Researcher: How does a nanobody grip a helical surface that is mostly aromatic and aliphatic, with a few acidic side chains among the grease? The target is a pentatricopeptide repeat-containing protein from Sesamum, possibly just one domain.

The target sequence: MINQGLRPDVVTYNNLISGLCKMQRIQEAYNLFEKLESEGVRPDTITYNILIGYYCKAGLFEQAYALLDRGVASGLTPNTVTWHILVTNLLKRVTRRVEYRSDLN

The starting nanobody: QVQLQESGGGLVQAGGSLRLSCAASGNTSSISYTGWYRQAPGKEREFVAGIIRRLTFYADSVKGRFTISRDNAKNTVYLQMNSLKPEDTAVYYCAAVVLAELRIYWGQGTQVTVSS

Modelled complex:
């Protein structure tokens, strides 16, 4: 029995990738993302958003942009969630705390 | 510092079109992202469309009807709005994200009113 149903799906990879990112092991998370594609598992919007979000938190914006380009090239359509991940992570880095002030200053 | 000025709003019939402009001045070379948001009466400001380098982003509610574009020579970002619906009625705000400052700059907004 070559296949015993233990082959990870995209949901399993997303959880593993997210776990590595939370442990600040972003390069290992990216390597797992590369492995997922080489094994024929299609990354989804969640896969890309996890990595993009953690690249942004680490200030690695060029890597985040490159990953976004790759997702678009593979047929993903960026949406409001993708935009919020890019912009919201920026705002959280600035304030360190919840602060309500005019958006027009 | 960055200043943003929106223009092109107005009153239009449902099914019509408008083109909004967002002209940037000041330290425009520092702008990393530019986007459009909108706020209808009694609702929260919501994302409409954005542009990062050469990539464009759209809210699901406007995909296929709105197109964002940029003219770098004029430091201006456009929002072409086609097939307008009464639900698109809002004040539209331009936003410029400056990563080096970790800050978002906003325009003062332009009113778009779509009558049925």
């Amino acid at each position: 029995m070559i296949n015993q149903g233990l082959r990870p799906d995209v949901v399993t990879y997303n959880n593993l990738i997210s776990g590595l990112c939370k442990m600040q092991r972003i390069q290992e998370a990216y390597n797992l993302f590369e492995k997922l594609e080489s094994e024929g598992v299609r990354p989804d919007t969640i896969t890309y958003n996890i990595l993009i979000g953690y690249y942004c938190k680490a200030g690695l914006f060029e890597q985040a942009y490159a990953l976004l380009d790759r997702g678009v090239a593979s047929g993903l359509t960026p949406n409001t969630v993708t935009w919020h991940i890019l912009v919201t992570n920026l705002l959280k880095r600035v304030t360190r705390r919840v602060e309500y002030r005019s958006d027009l200053n | 510092q960055v200043q943003l000025q929106e223009s092109g709003g107005g009153l239009v019939q449902a099914g019509g079109s408008l083109r909004l402009s967002c002209a940037a001045s000041g330290n425009t070379s520092s702008i990393s992202y530019t986007g459009w948001y909108r706020q209808a009466p009694g609702k929260e400001r919501e994302f409409v469309a954005g542009i990062i380098r050469r990539l464009t982003f759209y809210a699901d509610s406007v995909k296929g009807r709105f197109t964002i574009s940029r003219d770098n020579a004029k430091n201006t970002v456009y929002l072409q709005m086609n097939s307008l619906k009464p639900e698109d009625t809002a004040v539209y705000y331009c936003a410029a994200v400056v990563l080096a400052e970790l800050r978002i700059y906003w325009g003062q907004g332009t009113q778009v009113t779509v009558s049925s």

Modeller: It has to bury nonpolar surface while satisfying the polar groups it covers. All structures and binding effects here are model predictions, and experiments might disagree. Numbering runs sequentially along each chain, without an antibody scheme.

At the start, binder Y33, F47, I52 and F57 surround target W83. Binder Y33 and Y37 hydrogen-bond to target Y65 and W83 respectively, binder R53 forms a salt bridge with target E62, and CDR3 covers target L90 and L91. Each mutant is compared with the parent sequence, the best design so far.

Researcher: What happens with S to D at position 32, T to R at position 56 and L to R at position 102?

Modeller: Predicted affinity is much higher, and this becomes the parent sequence. In CDR3, residue 102 moves from target L90 to V94, while positions 32 and 56 still contribute little contact. Binder Y58 gains a backbone hydrogen bond to target P78, and binder K63 reaches target T77, though some packing elsewhere is lost. No single change can take the credit.

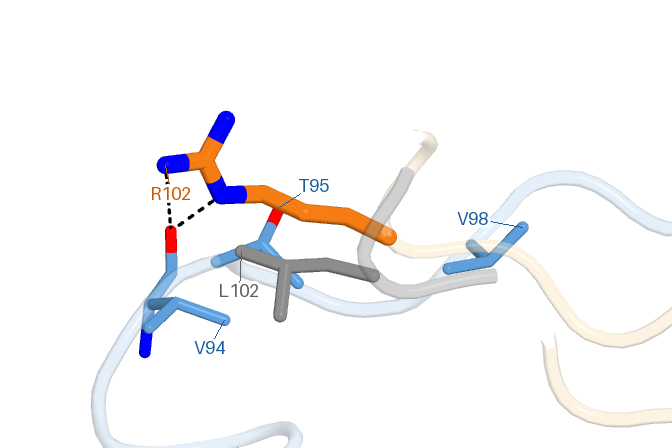
L to R at position 102 near target V94, T95 and V98, with the old side chain gray, the new orange and the target blue. Throughout, dashed lines are the polar contacts of just the one model drawn; the text goes by what most predictions agree on, which may be fewer bonds.

Researcher: And G to P at position 50, R to I at position 103 and I to M at position 104?

Modeller: Predicted binding is much weaker. Binder P50 presses on target W83, and I103 and M104 reach target R96 and V98. But the pose shifts, breaking the hydrogen bonds from binder Y33 and Y37. The new contacts apparently cannot compensate.

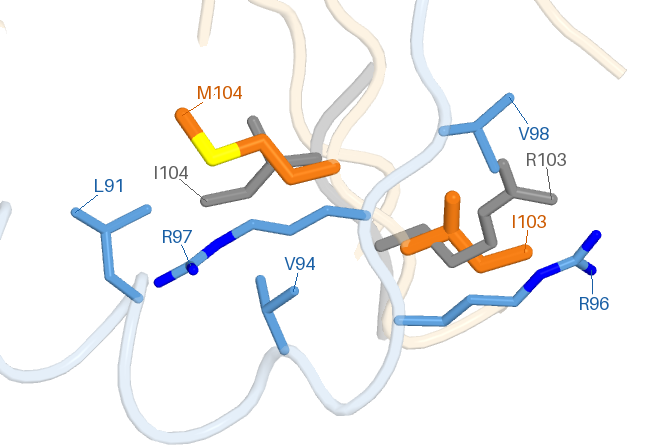
R to I at position 103 and I to M at position 104, near target V94, R96 and V98.

Researcher: What about G to M at position 50 with R to Y at position 103?

Modeller: The mutant has much lower predicted affinity and no reliable pose. Binder G50 grazes target W83, so a side chain there may crowd the ring, but position 103 changes too.

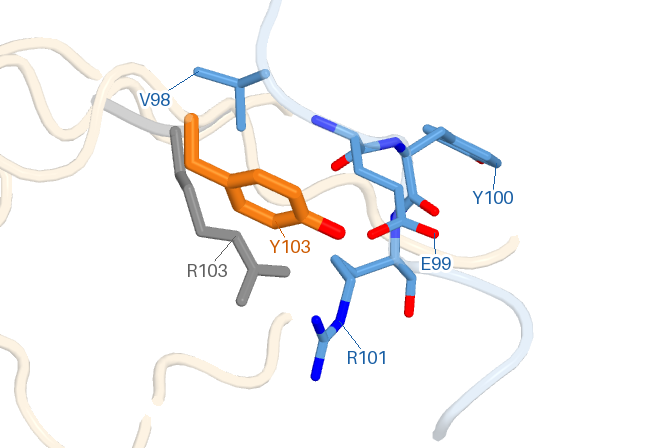
R to Y at position 103, overlaid on the parent pose near target V98, E99 and Y100.

Researcher: R to Y at position 53?

Modeller: Predicted binding becomes much weaker. This CDR2 arginine pairs with target E62 and lies against target Y65. Tyrosine holds neither contact, and the nanobody docks differently, suggesting that the charge pair helps set its orientation.

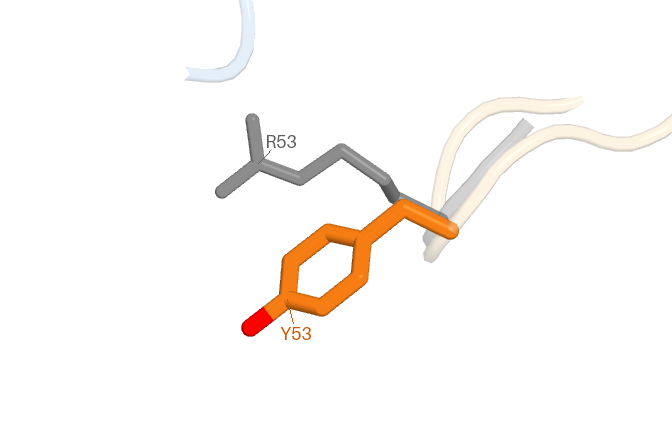
R to Y at position 53, with no target residue close enough to draw.

Researcher: E to P at position 101 together with R to G at position 102?

Modeller: Predicted affinity is higher, so both enter the parent sequence. Position 101 has no steady contact either way, and G102 gives up target V94 to merely brush target L91. Contacts don't explain the gain; proline and glycine may favor a useful CDR3 turn.

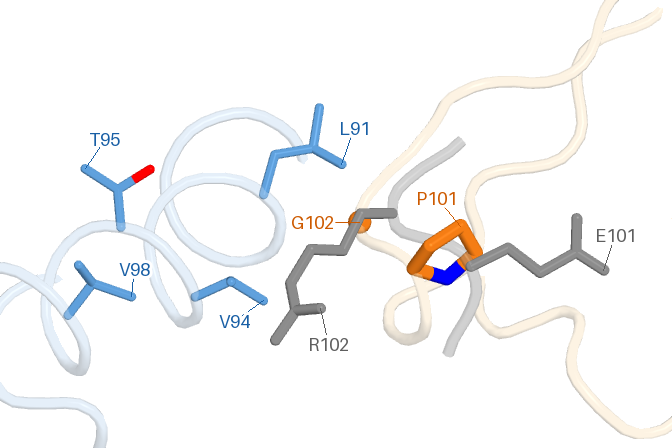
E to P at position 101 and R to G at position 102, near target L91 and V94.

Researcher: Suppose P101 stays, with G to R at position 102.

Modeller: That gives much weaker predicted binding. Arginine contacts target L90 and L91 and hydrogen-bonds to the L90 backbone, but binder L55 loses target D69, and binder Y58 loses its bond to target P78. Since arginine is tolerated beside E101, its cost seems to depend on the neighboring proline.

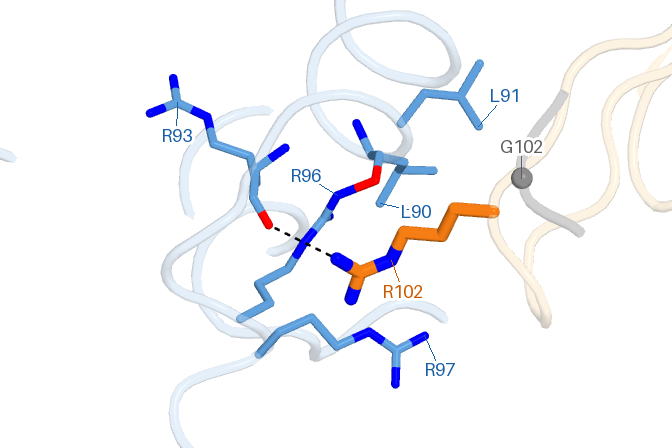
G to R at position 102, near target L90, L91 and R93.

Researcher: How does F to Y at position 57 fare?

Modeller: Predicted affinity is far lower. In CDR2, phenylalanine nestles among target L68, P78, T82, W83 and L86. Tyrosine touches only target T80 and W83 in a shifted pose, and binder Y33 loses its hydrogen bond. The largely nonpolar pocket probably cannot accommodate the hydroxyl.

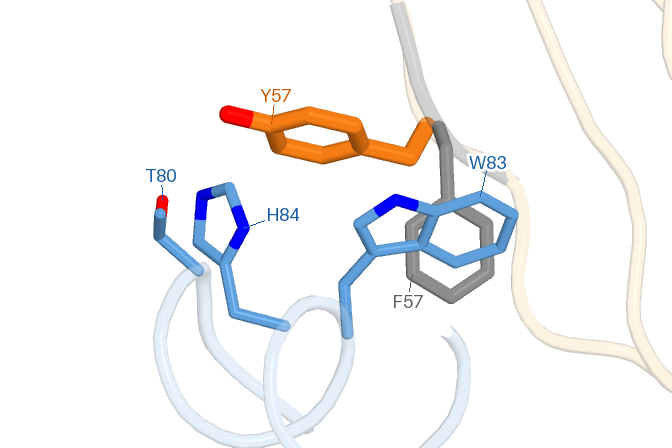
F to Y at position 57, near target T80, W83 and H84.

Researcher: G to M at position 102?

Modeller: Predicted binding is far weaker, with no trustworthy pose. Glycine only skims target L91, and even a flexible side chain may disturb the loop there.

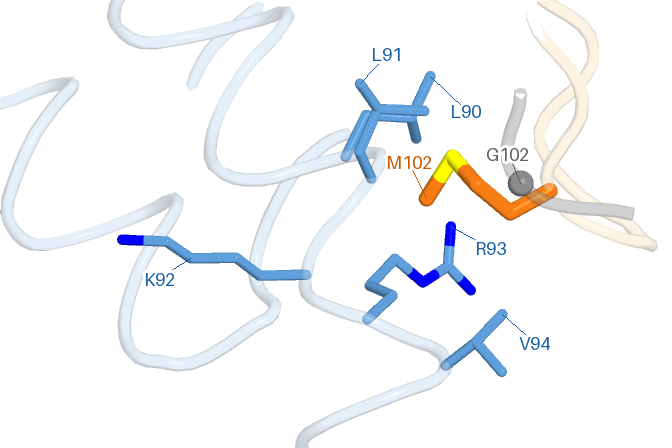
G to M at position 102, overlaid on the parent pose near target L90, L91 and V94.

Researcher: F to M at position 57?

Modeller: This mutant has far lower predicted affinity. Like tyrosine, methionine ends up on target T80 and W83 as the pose moves, and binder Y33 loses its bond to target Y65. Hydrophobicity alone seems insufficient without phenylalanine's flat shape.

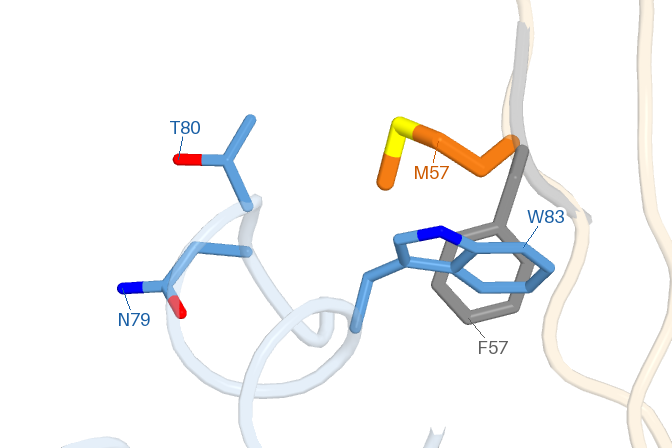
F to M at position 57, near target N79, T80 and W83.

Researcher: What does G to E at position 102 do?

Modeller: It leaves predicted binding much weaker, and the pose is uncertain. A carboxylate would be a poor neighbor for target L91, although losing glycine's backbone freedom could be explanation enough.

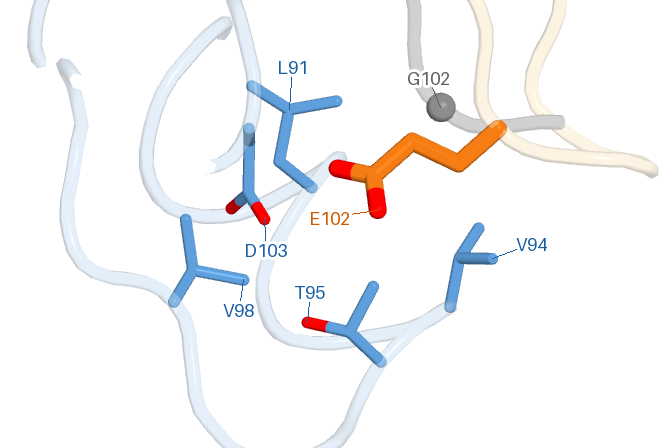
G to E at position 102, near target L91, V94 and T95.

Researcher: I to Y at position 52 plus G to Y at position 102?

Modeller: Predicted affinity is much lower, without a dependable pose. Binder I52 fits against target Y65, W83 and L86, where a ring may be too bulky. Replacing G102 could account for the loss by itself, however.

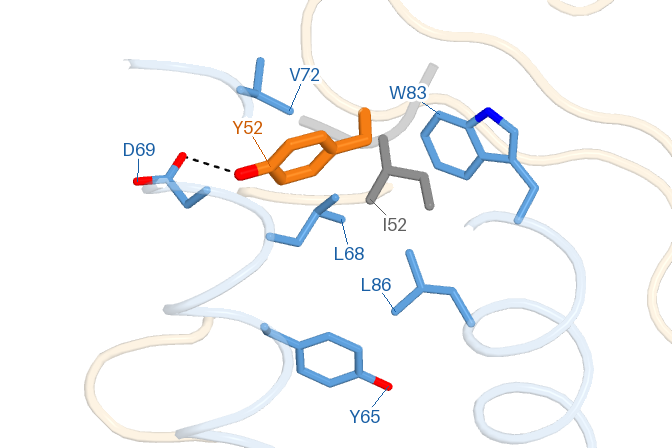
I to Y at position 52, near target Y65, W83 and L86.

Researcher: I to V at position 52 with L to G at position 55?

Modeller: Together they make predicted binding far weaker, and no convincing pose emerges. Valine shortens the side chain facing target W83, while glycine removes the one covering target Y65, L68 and D69. Both plausibly leave gaps under CDR2.

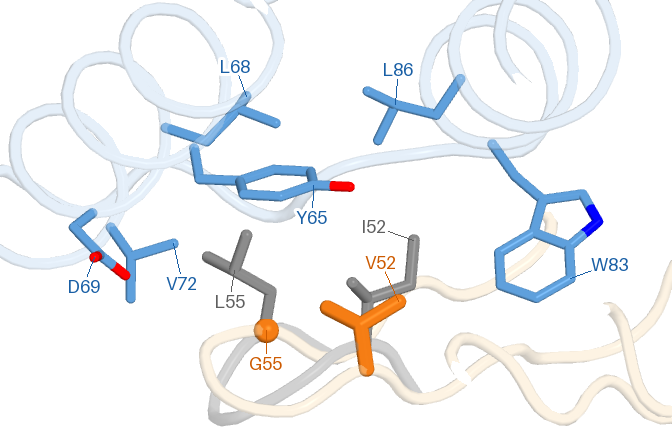
I to V at position 52 and L to G at position 55, overlaid on the parent pose near target Y65, L68 and W83.

Researcher: G to L at position 102?

Modeller: Here predicted affinity is far lower, with no reliable pose to inspect. Leucine at this position contacts target L90 in the starting design, before proline arrives. That again suggests a loop that needs glycine after P101.

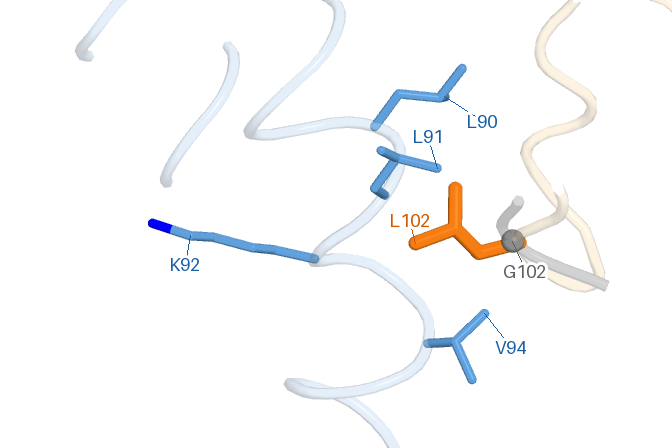
G to L at position 102, overlaid on the parent pose near target L90, L91 and V94.

Researcher: L to Q at position 99?

Modeller: Predicted binding is stronger, and the change joins the parent sequence. Both side chains rest on target L90 and V94, so contacts don't explain it. Glutamine may keep that CDR3 packing while offering a polar tip to water.

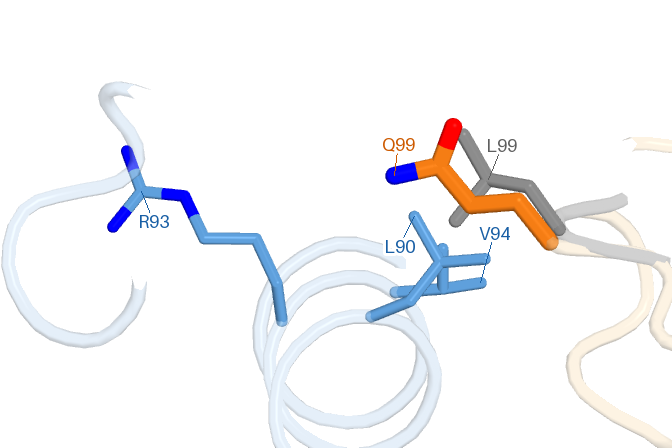
L to Q at position 99, near target L90, R93 and V94.

Researcher: L to F at position 55?

Modeller: The result is lower predicted affinity. Phenylalanine keeps leucine's contacts with target Y65, L68 and D69, but binder Y33 no longer packs against target Y65. The larger ring may nudge that shared partner.

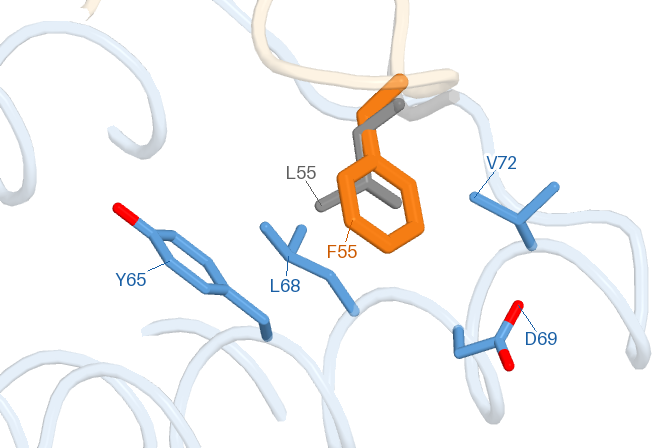
L to F at position 55, near target Y65, L68 and D69.

Researcher: Take D to W at position 32, R to K at position 53 and R to Y at position 54.

Modeller: Predicted binding is much weaker, and the pose is unresolved. In the parent sequence, D32 touches target L90, R53 pairs with target E62, and R54 has no steady partner. Tryptophan may crowd the interface, or lysine may pair less well; their effects can't be separated.

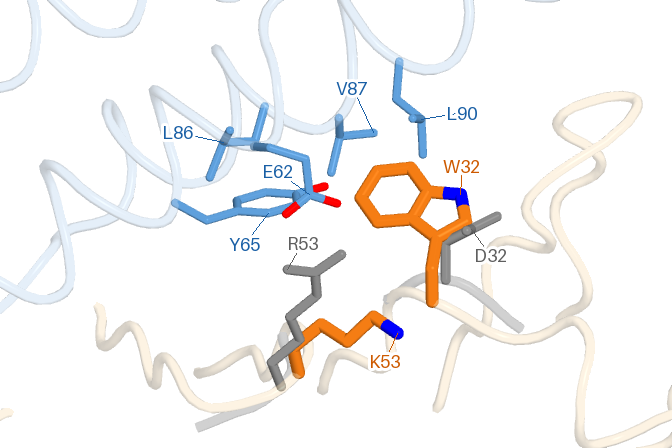
D to W at position 32 and R to K at position 53, overlaid on the parent pose near target E62, Y65 and L90.

Researcher: Y to L at position 33 and Y to I at position 58?

Modeller: Predicted affinity is lower. Binder I58 keeps the backbone bond to target P78. In CDR1, L33 retains target W83, V87 and L90 but loses L86 and Y65, including the hydrogen bond. Binder I52 also loses packing. Position 33 is the likelier cause, though it isn't isolated.

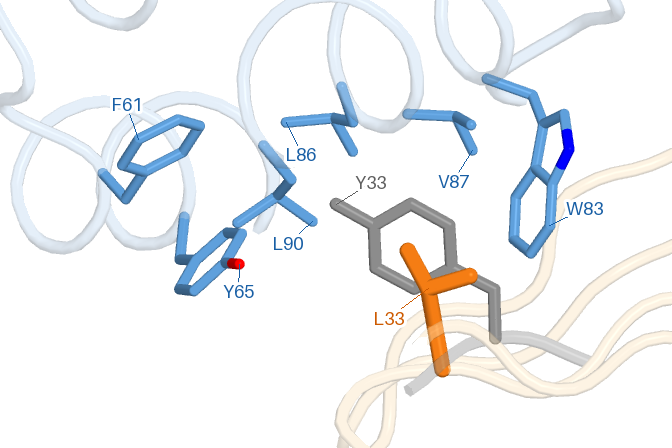
Y to L at position 33, near target Y65, W83, V87 and L90.

Researcher: T to R at position 34, Y to R at position 58 and R to P at position 103?

Modeller: This mutant shows far weaker predicted binding. Neither new arginine finds a steady partner, and P103 only grazes target K92. As the pose shifts, binder G102 gains backbone bonds to target L90 and K92, but the bonds to target P78 and Y65 disappear, apparently a poor trade.

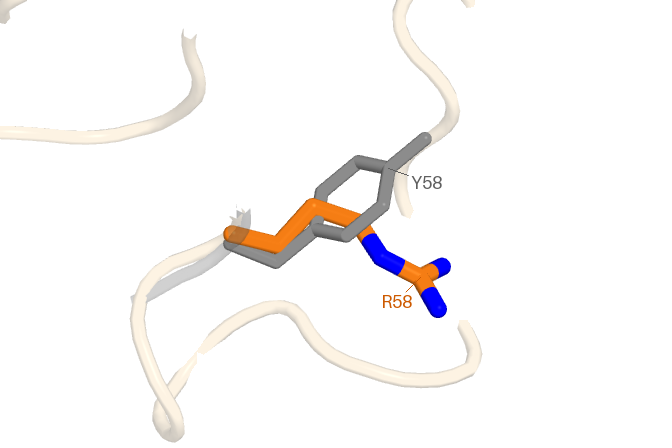
Y to R at position 58, with no target residue close enough to draw.

Researcher: Which design comes out best overall?

Modeller: The parent sequence carrying D32, R56, Q99, P101 and G102. Its modelled interface is confident, and its predicted affinity is much higher than at the start.

Its sequence: QVQLQESGGGLVQAGGSLRLSCAASGNTSSIDYTGWYRQAPGKEREFVAGIIRRLRFYADSVKGRFTISRDNAKNTVYLQMNSLKPEDTAVYYCAAVVQAPGRIYWGQGTQVTVSS

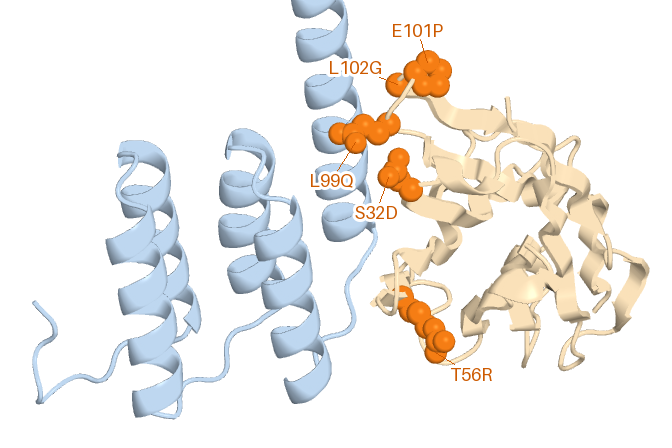
The whole final complex, with the target pale blue, the binder pale orange and side chains differing from the start as orange spheres.

Researcher: So what does this target want from a binder?

Modeller: The predictions favor a close nonpolar fit around target Y65, W83 and L86, with phenylalanine at binder position 57 and medium aliphatic side chains at 52 and 55, supported by framework F47. Polar anchors accompany it: binder Y33 to target Y65, Y37 to target W83, R53 to target E62, and the backbone at 58 to target P78. In CDR3, they favor glutamine at 99 over target L90 and V94, and glycine at 102 when proline precedes it.

They disfavor tyrosine or methionine at 57, tyrosine at 53, extra bulk at 55, shrinking 52 and 55 together, and replacing G102 beside P101. New contacts at the edge are not expected to repay disturbing the central anchors.